# Mutating a minibinder against an archaeal phosphoesterase

The target is a phosphoesterase from Nitrososphaerota, and the binder is a helical protein of 80 residues.

Target sequence: MLVGIVSDTHDDLDRIRRAVQVFRERRVDVVIHCGDWVSPFSVREFKGLKVLSVLGNNDGDLLLLDKTLREMGSSLEGRFASIGLDNKKIAVIHGEYPELVEALIKSGMYDVVAHGHTHKRRCERFNDTLALNPGWDSVILYDEASGMAEFVEV

Starting binder: DLERRFREELLRRFGREFANIPDDDLNWFIRYFIRNYRRYRRDGSDSPYFRNLQRLFERNYGERPLEIFMKFVEEFLRRQ

Here is the predicted structure of the unmutated complex.
Amino acid sequence: MLVGIVSDTHDDLDRIRRAVQVFRERRVDVVIHCGDWVSPFSVREFKGLKVLSVLGNNDGDLLLLDKTLREMGSSLEGRFASIGLDNKKIAVIHGEYPELVEALIKSGMYDVVAHGHTHKRRCERFNDTLALNPGWDSVILYDEASGMAEFVEV
Amino acid sequence: DLERRFREELLRRFGREFANIPDDDLNWFIRYFIRNYRRYRRDGSDSPYFRNLQRLFERNYGERPLEIFMKFVEEFLRRQ
Repeated sequence: MLVGIVSDTHDDLDRIRRAVQVFRERRVDVVIHCGDWVSPFSVREFKGLKVLSVLGNNDGDLLLLDKTLREMGSSLEGRFASIGLDNKKIAVIHGEYPELVEALIKSGMYDVVAHGHTHKRRCERFNDTLALNPGWDSVILYDEASGMAEFVEV
Repeated sequence: DLERRFREELLRRFGREFANIPDDDLNWFIRYFIRNYRRYRRDGSDSPYFRNLQRLFERNYGERPLEIFMKFVEEFLRRQ
């Protein structure tokens, strides 16, 4: 599977549209949004993509965010998601609790830990776990088959 | 109570300006600004927390409804 990863979009329409364009052109199978959308209007920009999302610390209206995602065939997983791909397991968390992010990375339970919050790009390996953060200025394309992550500036 | 009073007064005074805005969308904006009014008082309308939302509002519903909404937020919060 080819997985798109984005986070901390904060209703920035120009960045959101560039991110969506990358995901469509690269034909990603699923998009993981690590939280801080803020409004459901940002969610609607992802129409046509399959999105799995967690909540960030600035996401306020759970009911409308959840409804908006479901109407597009996507899902809001709460504040944490454990996602089974074909061969890999991904933990997704926004990251407003840094010690929890590091605990997930060090746990040995996941092939990937995807997060946001810091707004800083991250691609680091701890033992067999890859820690990924797209930052504020890029998206990540994660290729499950190769286990490789690519940053694309947006 | 505050969200209800905001909505009632806004629509009583300016209801025609918001007639073409879906109820769910308008209610979301009202709730957001009311729930975040302490941040709004501290940081103002030009802060990152509110500037992108204003751009979204304007894009979806136009400059005139946004202008009225933001002026009403300022007036309503000043009285509180």

The site spans target helices and loops. It mixes nonpolar residues (L13, V38, P40, F41, L64) with acidic ones (D11, D12, D14, E45, D61) and basic ones (R17, R44, K67). The binder meets it with helices 2 and 3.

All structures and binding outcomes here are computer predictions, not measurements. Each mutant is built on and compared with the reference, the best design so far, which is initially the starting binder. From here on, target residues are marked as such, and all others are the binder's.

## L56S

L56S is predicted to be neutral for binding. In helix 3, L56 lies against target D11, L13 and F41. Serine still touches the latter two and hydrogen bonds to the backbone of target D11, which may offset the lost nonpolar surface. The reference stays.

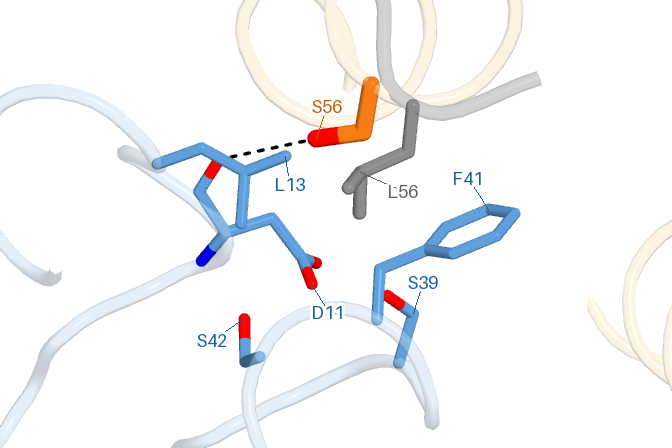
L56S beside target D11, L13 and F41, with the old side chain gray, the new one orange and target residues blue. Throughout, dashed lines are the polar contacts of just the one model drawn; some don't hold up in repeat predictions, and the text doesn't count them.

## W28K

Given W28K, the binder is expected to bind much worse. W28, in helix 2, covers target V38, S39, P40, F41, D61 and L64. The mutant has no reliable docked position, probably because a flexible, charged lysine cannot replace a ring on this largely nonpolar patch.

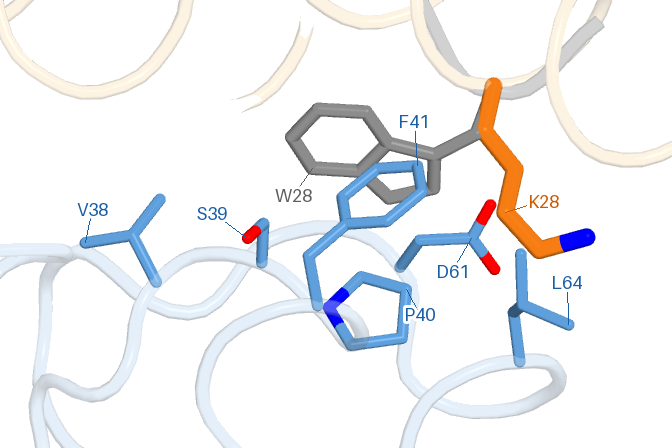
W28K laid onto the earlier design's pose, with target V38, S39, P40, F41, D61 and L64.

## F29K

With F29K, predicted binding comes out far weaker than for the reference. F29, also in helix 2, rests against target F41, and with lysine the model finds no convincing complex. The charge may be unwelcome beside that ring, or F29 may help hold the binder's helices together.

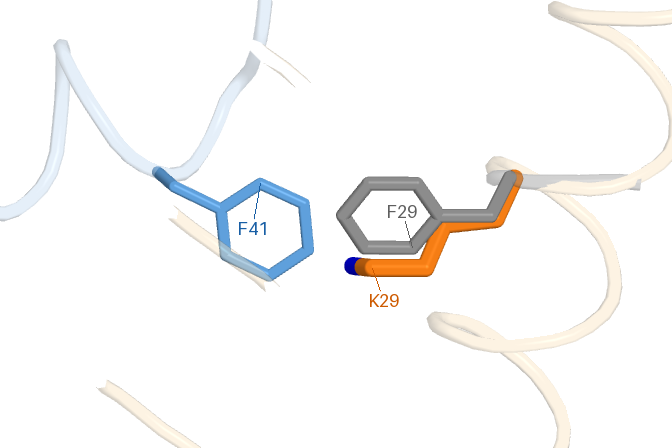
F29K laid onto the earlier design's pose, with target F41.

## R59V

Relative to the reference, R59V makes a better predicted binder. R59, in helix 3, puts a positive charge close to target R17. Valine removes that likely repulsion and settles against target L13, while R55 gains a salt bridge to target D14. Any of these effects could contribute. This mutant becomes the reference.

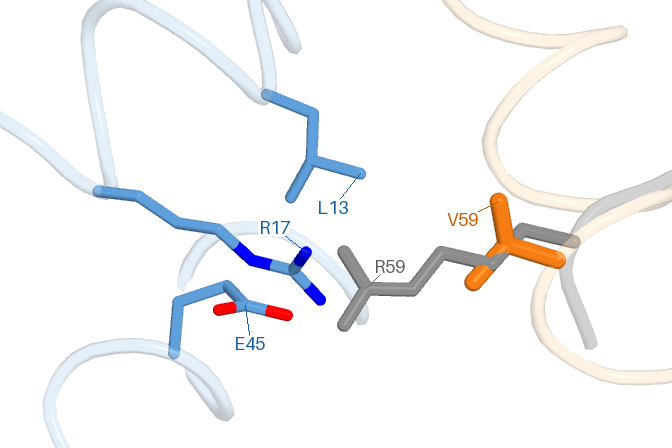
R59V with target L13, R17 and E45.

## N27E+W28F+G44A+L56T

This mutant is modelled to bind about as tightly as the reference. Positions 27 and 44 make no lasting target contact before or after. F28 keeps the tryptophan's partners except target F41, which N60 now touches. T56 holds target L13 and F41 but loses target D11. Gains and losses could be cancelling, and none of the four mutations is kept.

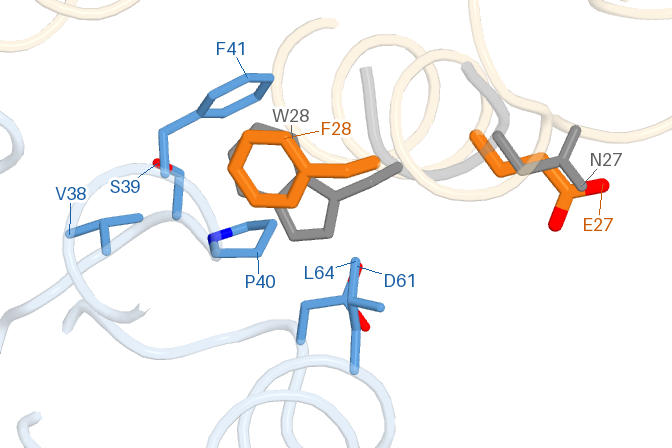
W28F and N27E, with target V38, S39, P40, F41, D61 and L64.

## R55L

For R55L, predicted affinity declines sharply. Leucine cannot replace the salt bridge from this helix 3 position to target D14, and it finds no stable partner of its own. A new contact between L53 and target D11 evidently does not compensate. The charge pair looks important.

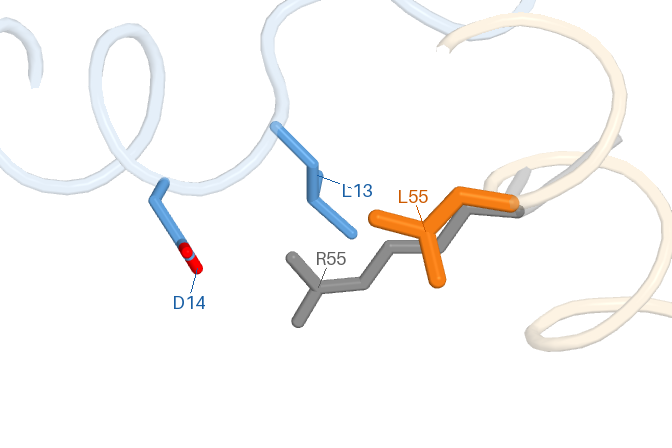
R55L with target L13 and D14.

## R31N+N52H+N60L+Y61W

This combination is predicted to be very unfavorable for binding. In the reference, R31 pairs with target D61, and N52 hydrogen bonds to the backbone of target H10 while touching target D11. Y61 meets target F41, which N60 only grazes. The mutant cannot be placed with confidence, and the blame cannot be pinned on one mutation.

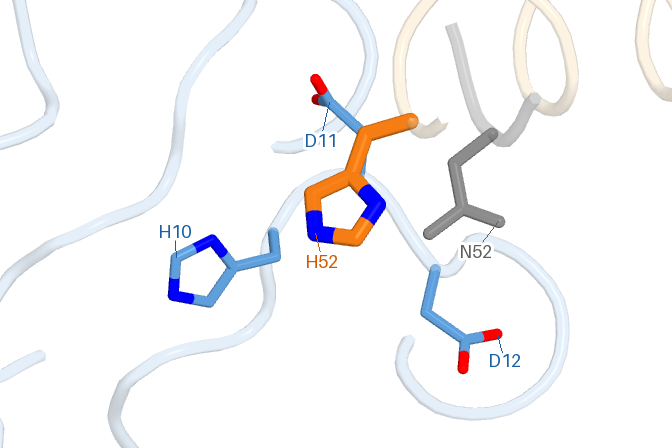
N52H with target H10, D11 and D12.

## R55W

With R55W, the binder is expected to bind far less well. Tryptophan is large, but it has no positive charge to offer target D14, and no dependable binding mode emerges. Two different nonpolar replacements now point to the salt bridge as the valuable feature here.

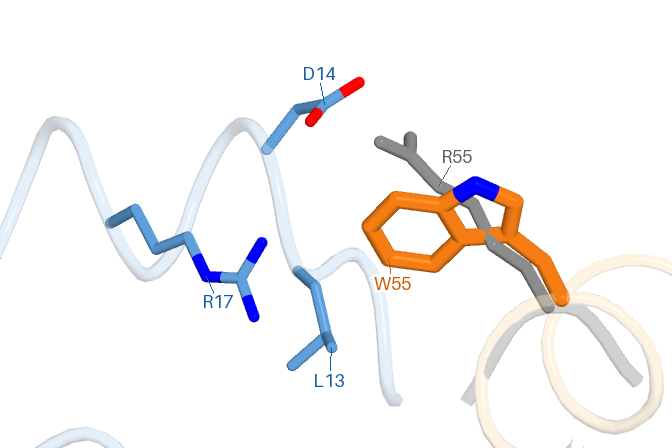
R55W with target L13, D14 and R17.

## D25S+R31Q+Y49N+R55G

Modelled binding comes out much weaker for this mutant. It removes three salt bridges: D25 to target R44, R31 to target D61 and R55 to target D14. D25 also touches target F41, and Y49 brushes target N58. No trustworthy complex results. Losing R55 might be enough, though the other mutations may add to the damage.

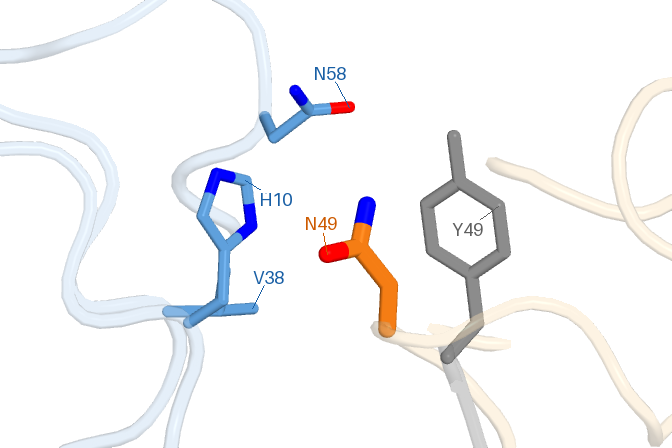
Y49N with target H10, V38 and N58.

## V59F

V59F turns the reference into a much poorer predicted binder. Valine sits against target L13, whereas phenylalanine holds no consistent contact, despite being nonpolar too. The ring may be too large for this spot. N52 gains target D12 and L53 gains target D11, perhaps reflecting a shifted helix.

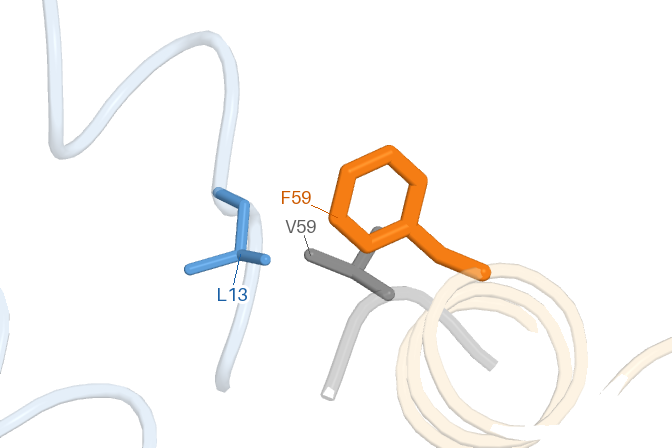
V59F with target L13.

## W28F

Taken alone, W28F is predicted to bind more tightly than the reference. Phenylalanine keeps target V38, S39, P40, D61 and L64, and gives up target F41, which N60 picks up. The smaller ring may fit more comfortably while preserving the nonpolar cover that lysine lacks. In the earlier neutral combination, its three companions apparently masked this benefit. W28F joins R59V in the reference.

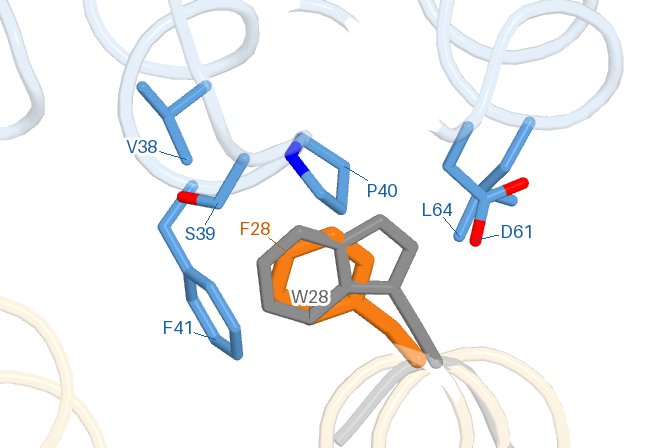
W28F with target V38, S39, P40, F41, D61 and L64.

## P22L+N27E+L53T+N60Y

Predicted affinity improves with this set. L53 only skims target D11, V38 and S39, but T53 hydrogen bonds to target D11. Y60 keeps the asparagine's contact with target F41 and adds a hydrogen bond to target E45. Positions 22 and 27 stay off the interface. Elsewhere, V59 picks up target L13 again and F29 loses target F41.

The two hydroxyl groups suit their acidic partners and plausibly explain the gain, but neither is tested alone. All four mutations enter the reference.

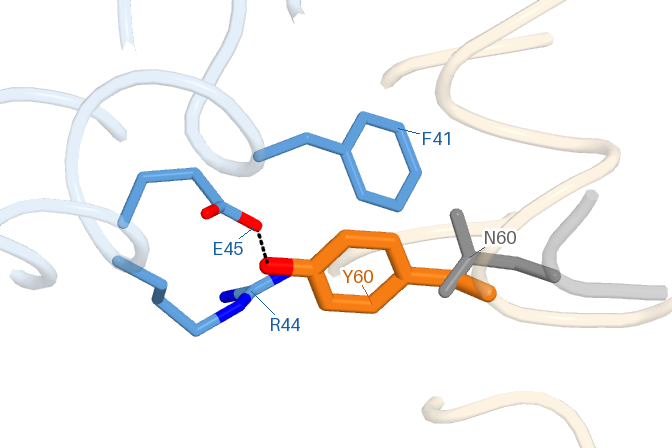
N60Y with target F41, R44 and E45.

## R31S+Y49Q+T53V+L56A

Together, these mutations are computed to be neutral for binding. The mutant loses R31's salt bridge to target D61, Y49's contact with target N58 and T53's hydrogen bond to target D11. A56 retains target L13 and F41 but not D11. F57 gains target F41, while F28 loses target D61. The contacts do not explain why so many losses cost so little. The reference is unchanged.

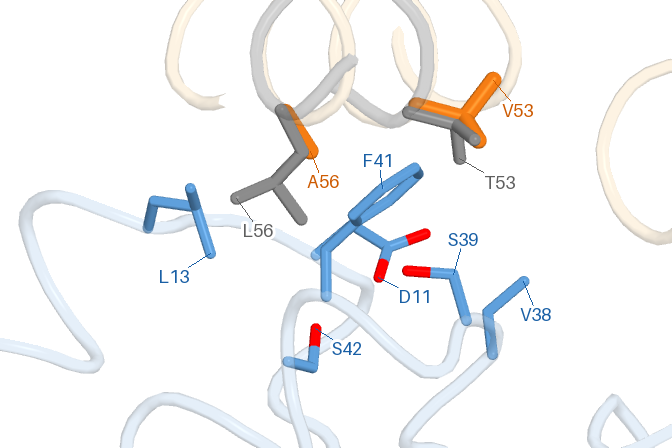
L56A and T53V, with target D11, L13, V38, S39, F41 and S42.

## R31D+Y32I+L56A+Y61W

Given these four mutations, the binder is expected to bind worse. D31 loses the salt bridge to target D61, and I32 hardly reaches target V38, where Y32 rests. A56 behaves as before, W61 keeps target F41, and F57 again gains it. The previous mutant tolerates both A56 and the loss of R31, so suspicion falls on an acid near target D61, the shorter residue at 32 or the bulkier one at 61.

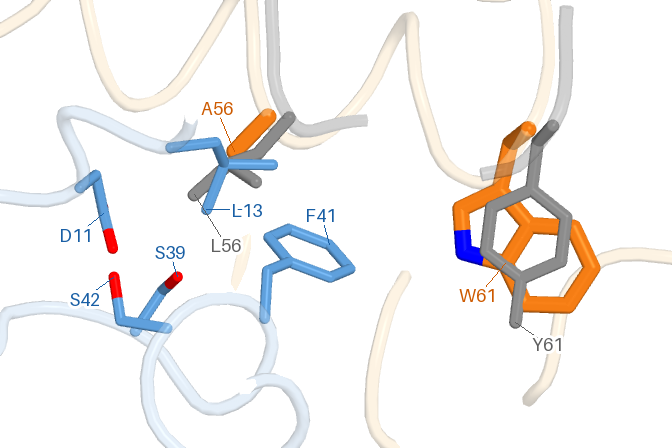
L56A and Y61W, with target D11, L13, S39, F41 and S42.

## D24Y+R55A+L56Y+F57P

Here predicted binding comes out far weaker than for the reference, and the binder's placement is uncertain. D24 had touched target L64 and paired with target K67. That salt bridge goes, as does R55's to target D14. Tyrosine may crowd the space L56 fills by target L13 and F41. F57 makes only glancing contact with target F41, but proline there could disrupt helix 3. These causes cannot be separated.

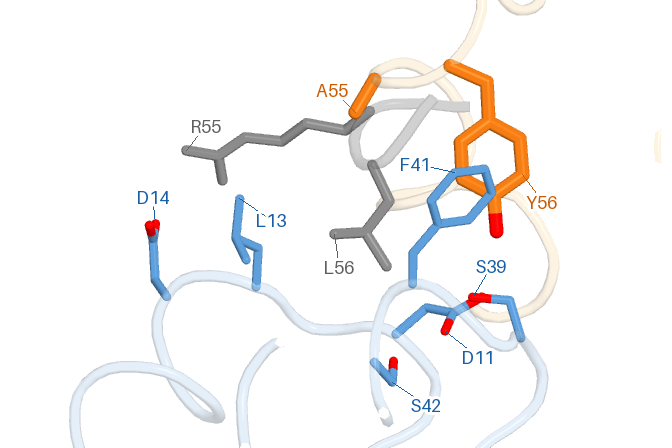
L56Y and R55A laid onto the earlier design's pose, with target D11, L13, D14, S39, F41 and S42.

## R31D+Y32M+L56P+Y61S

These mutations make a far poorer predicted binder, with no credible docking. They replace the charge partner of target D61 and the rings against target V38 and F41. Position 56 accepts small residues elsewhere, but proline lacks the backbone NH that a helix needs, making it one plausible culprit among four.

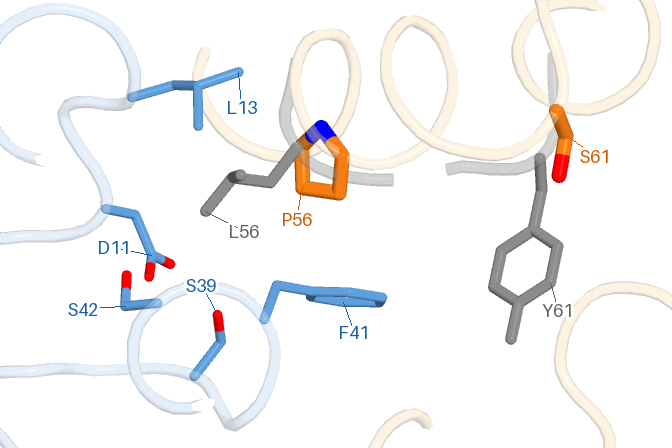
L56P and Y61S laid onto the earlier design's pose, with target D11, L13, S39, F41 and S42.

## D25E+R31H+R55M+V59Y

This mutant is modelled to bind much less tightly than the reference. E25 preserves the contacts with target F41 and R44. H31 loses the bridge to target D61 and just brushes target G60, while M55 loses target D14. Y59 touches target L13 and R17 and hydrogen bonds to the latter, yet does not rescue the design. The result fits the single mutants that remove R55 or put a ring at 59.

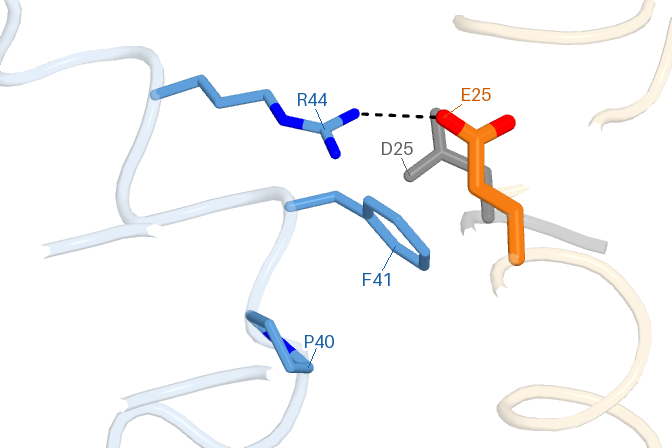
D25E with target P40, F41 and R44.

## Y49A

With Y49A, predicted affinity declines from the reference. In helix 3, the tyrosine leans on target N58, which alanine cannot reach, although F29 regains target F41. The ring seems useful here, but glutamine appears in a neutral combination, so it may not be essential. Y49 stays.

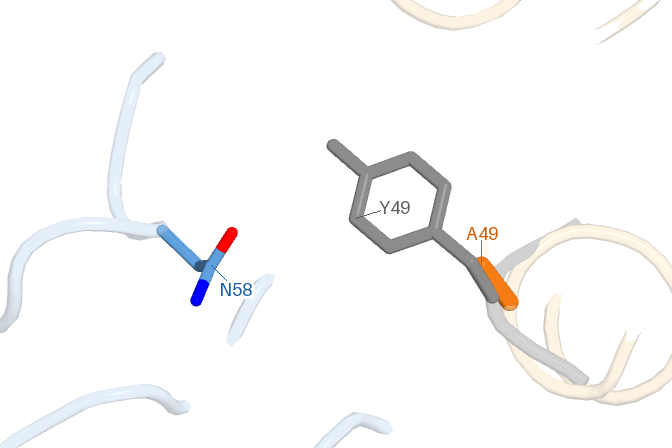
Y49A with target N58.

## What the target asks of a binder

The best design carries P22L+N27E+W28F+L53T+R59V+N60Y. It is predicted to bind far better than the starting binder, and its interface is modelled with confidence.

Final binder: DLERRFREELLRRFGREFANILDDDLEFFIRYFIRNYRRYRRDGSDSPYFRNTQRLFEVYYGERPLEIFMKFVEEFLRRQ

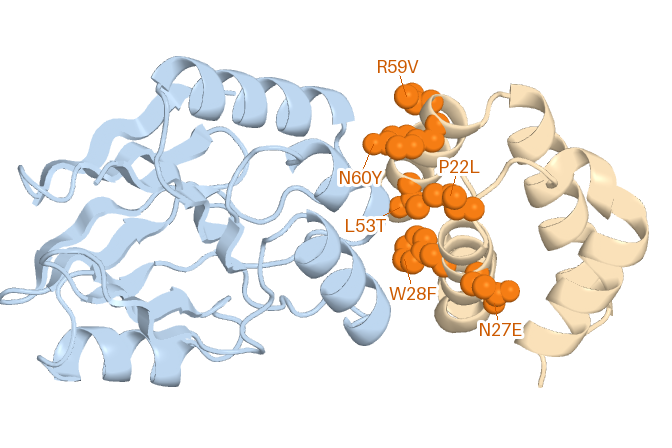
The final complex, with the target pale blue, the binder pale orange and side chains that differ from the start as orange spheres.

The predictions favor nonpolar cover bordered by matched charges. Position 28 does best with phenylalanine, over target P40 and L64. Position 55 calls for arginine opposite target D14, and position 59 for a compact nonpolar residue such as valine against target L13. Tyrosine is preferred to alanine at 49. F29 is worth keeping, even though it leaves the final interface.

Other preferences rest on combined mutations and are less certain. They include hydroxyl groups at 53 and 60 for target D11 and E45, rings at 32 and 61 for target V38 and F41, and acids at 24 and 25 for target K67 and R44. N52 supplies a hydrogen bond to the backbone of target H10. Position 56 tolerates small side chains, and R31's salt bridge appears dispensable in at least one setting.

The predictions argue against lysine at 28 or 29, an uncharged residue at 55, and arginine or a large ring at 59. More tentatively, they discourage an acid at 31 and proline within helix 3.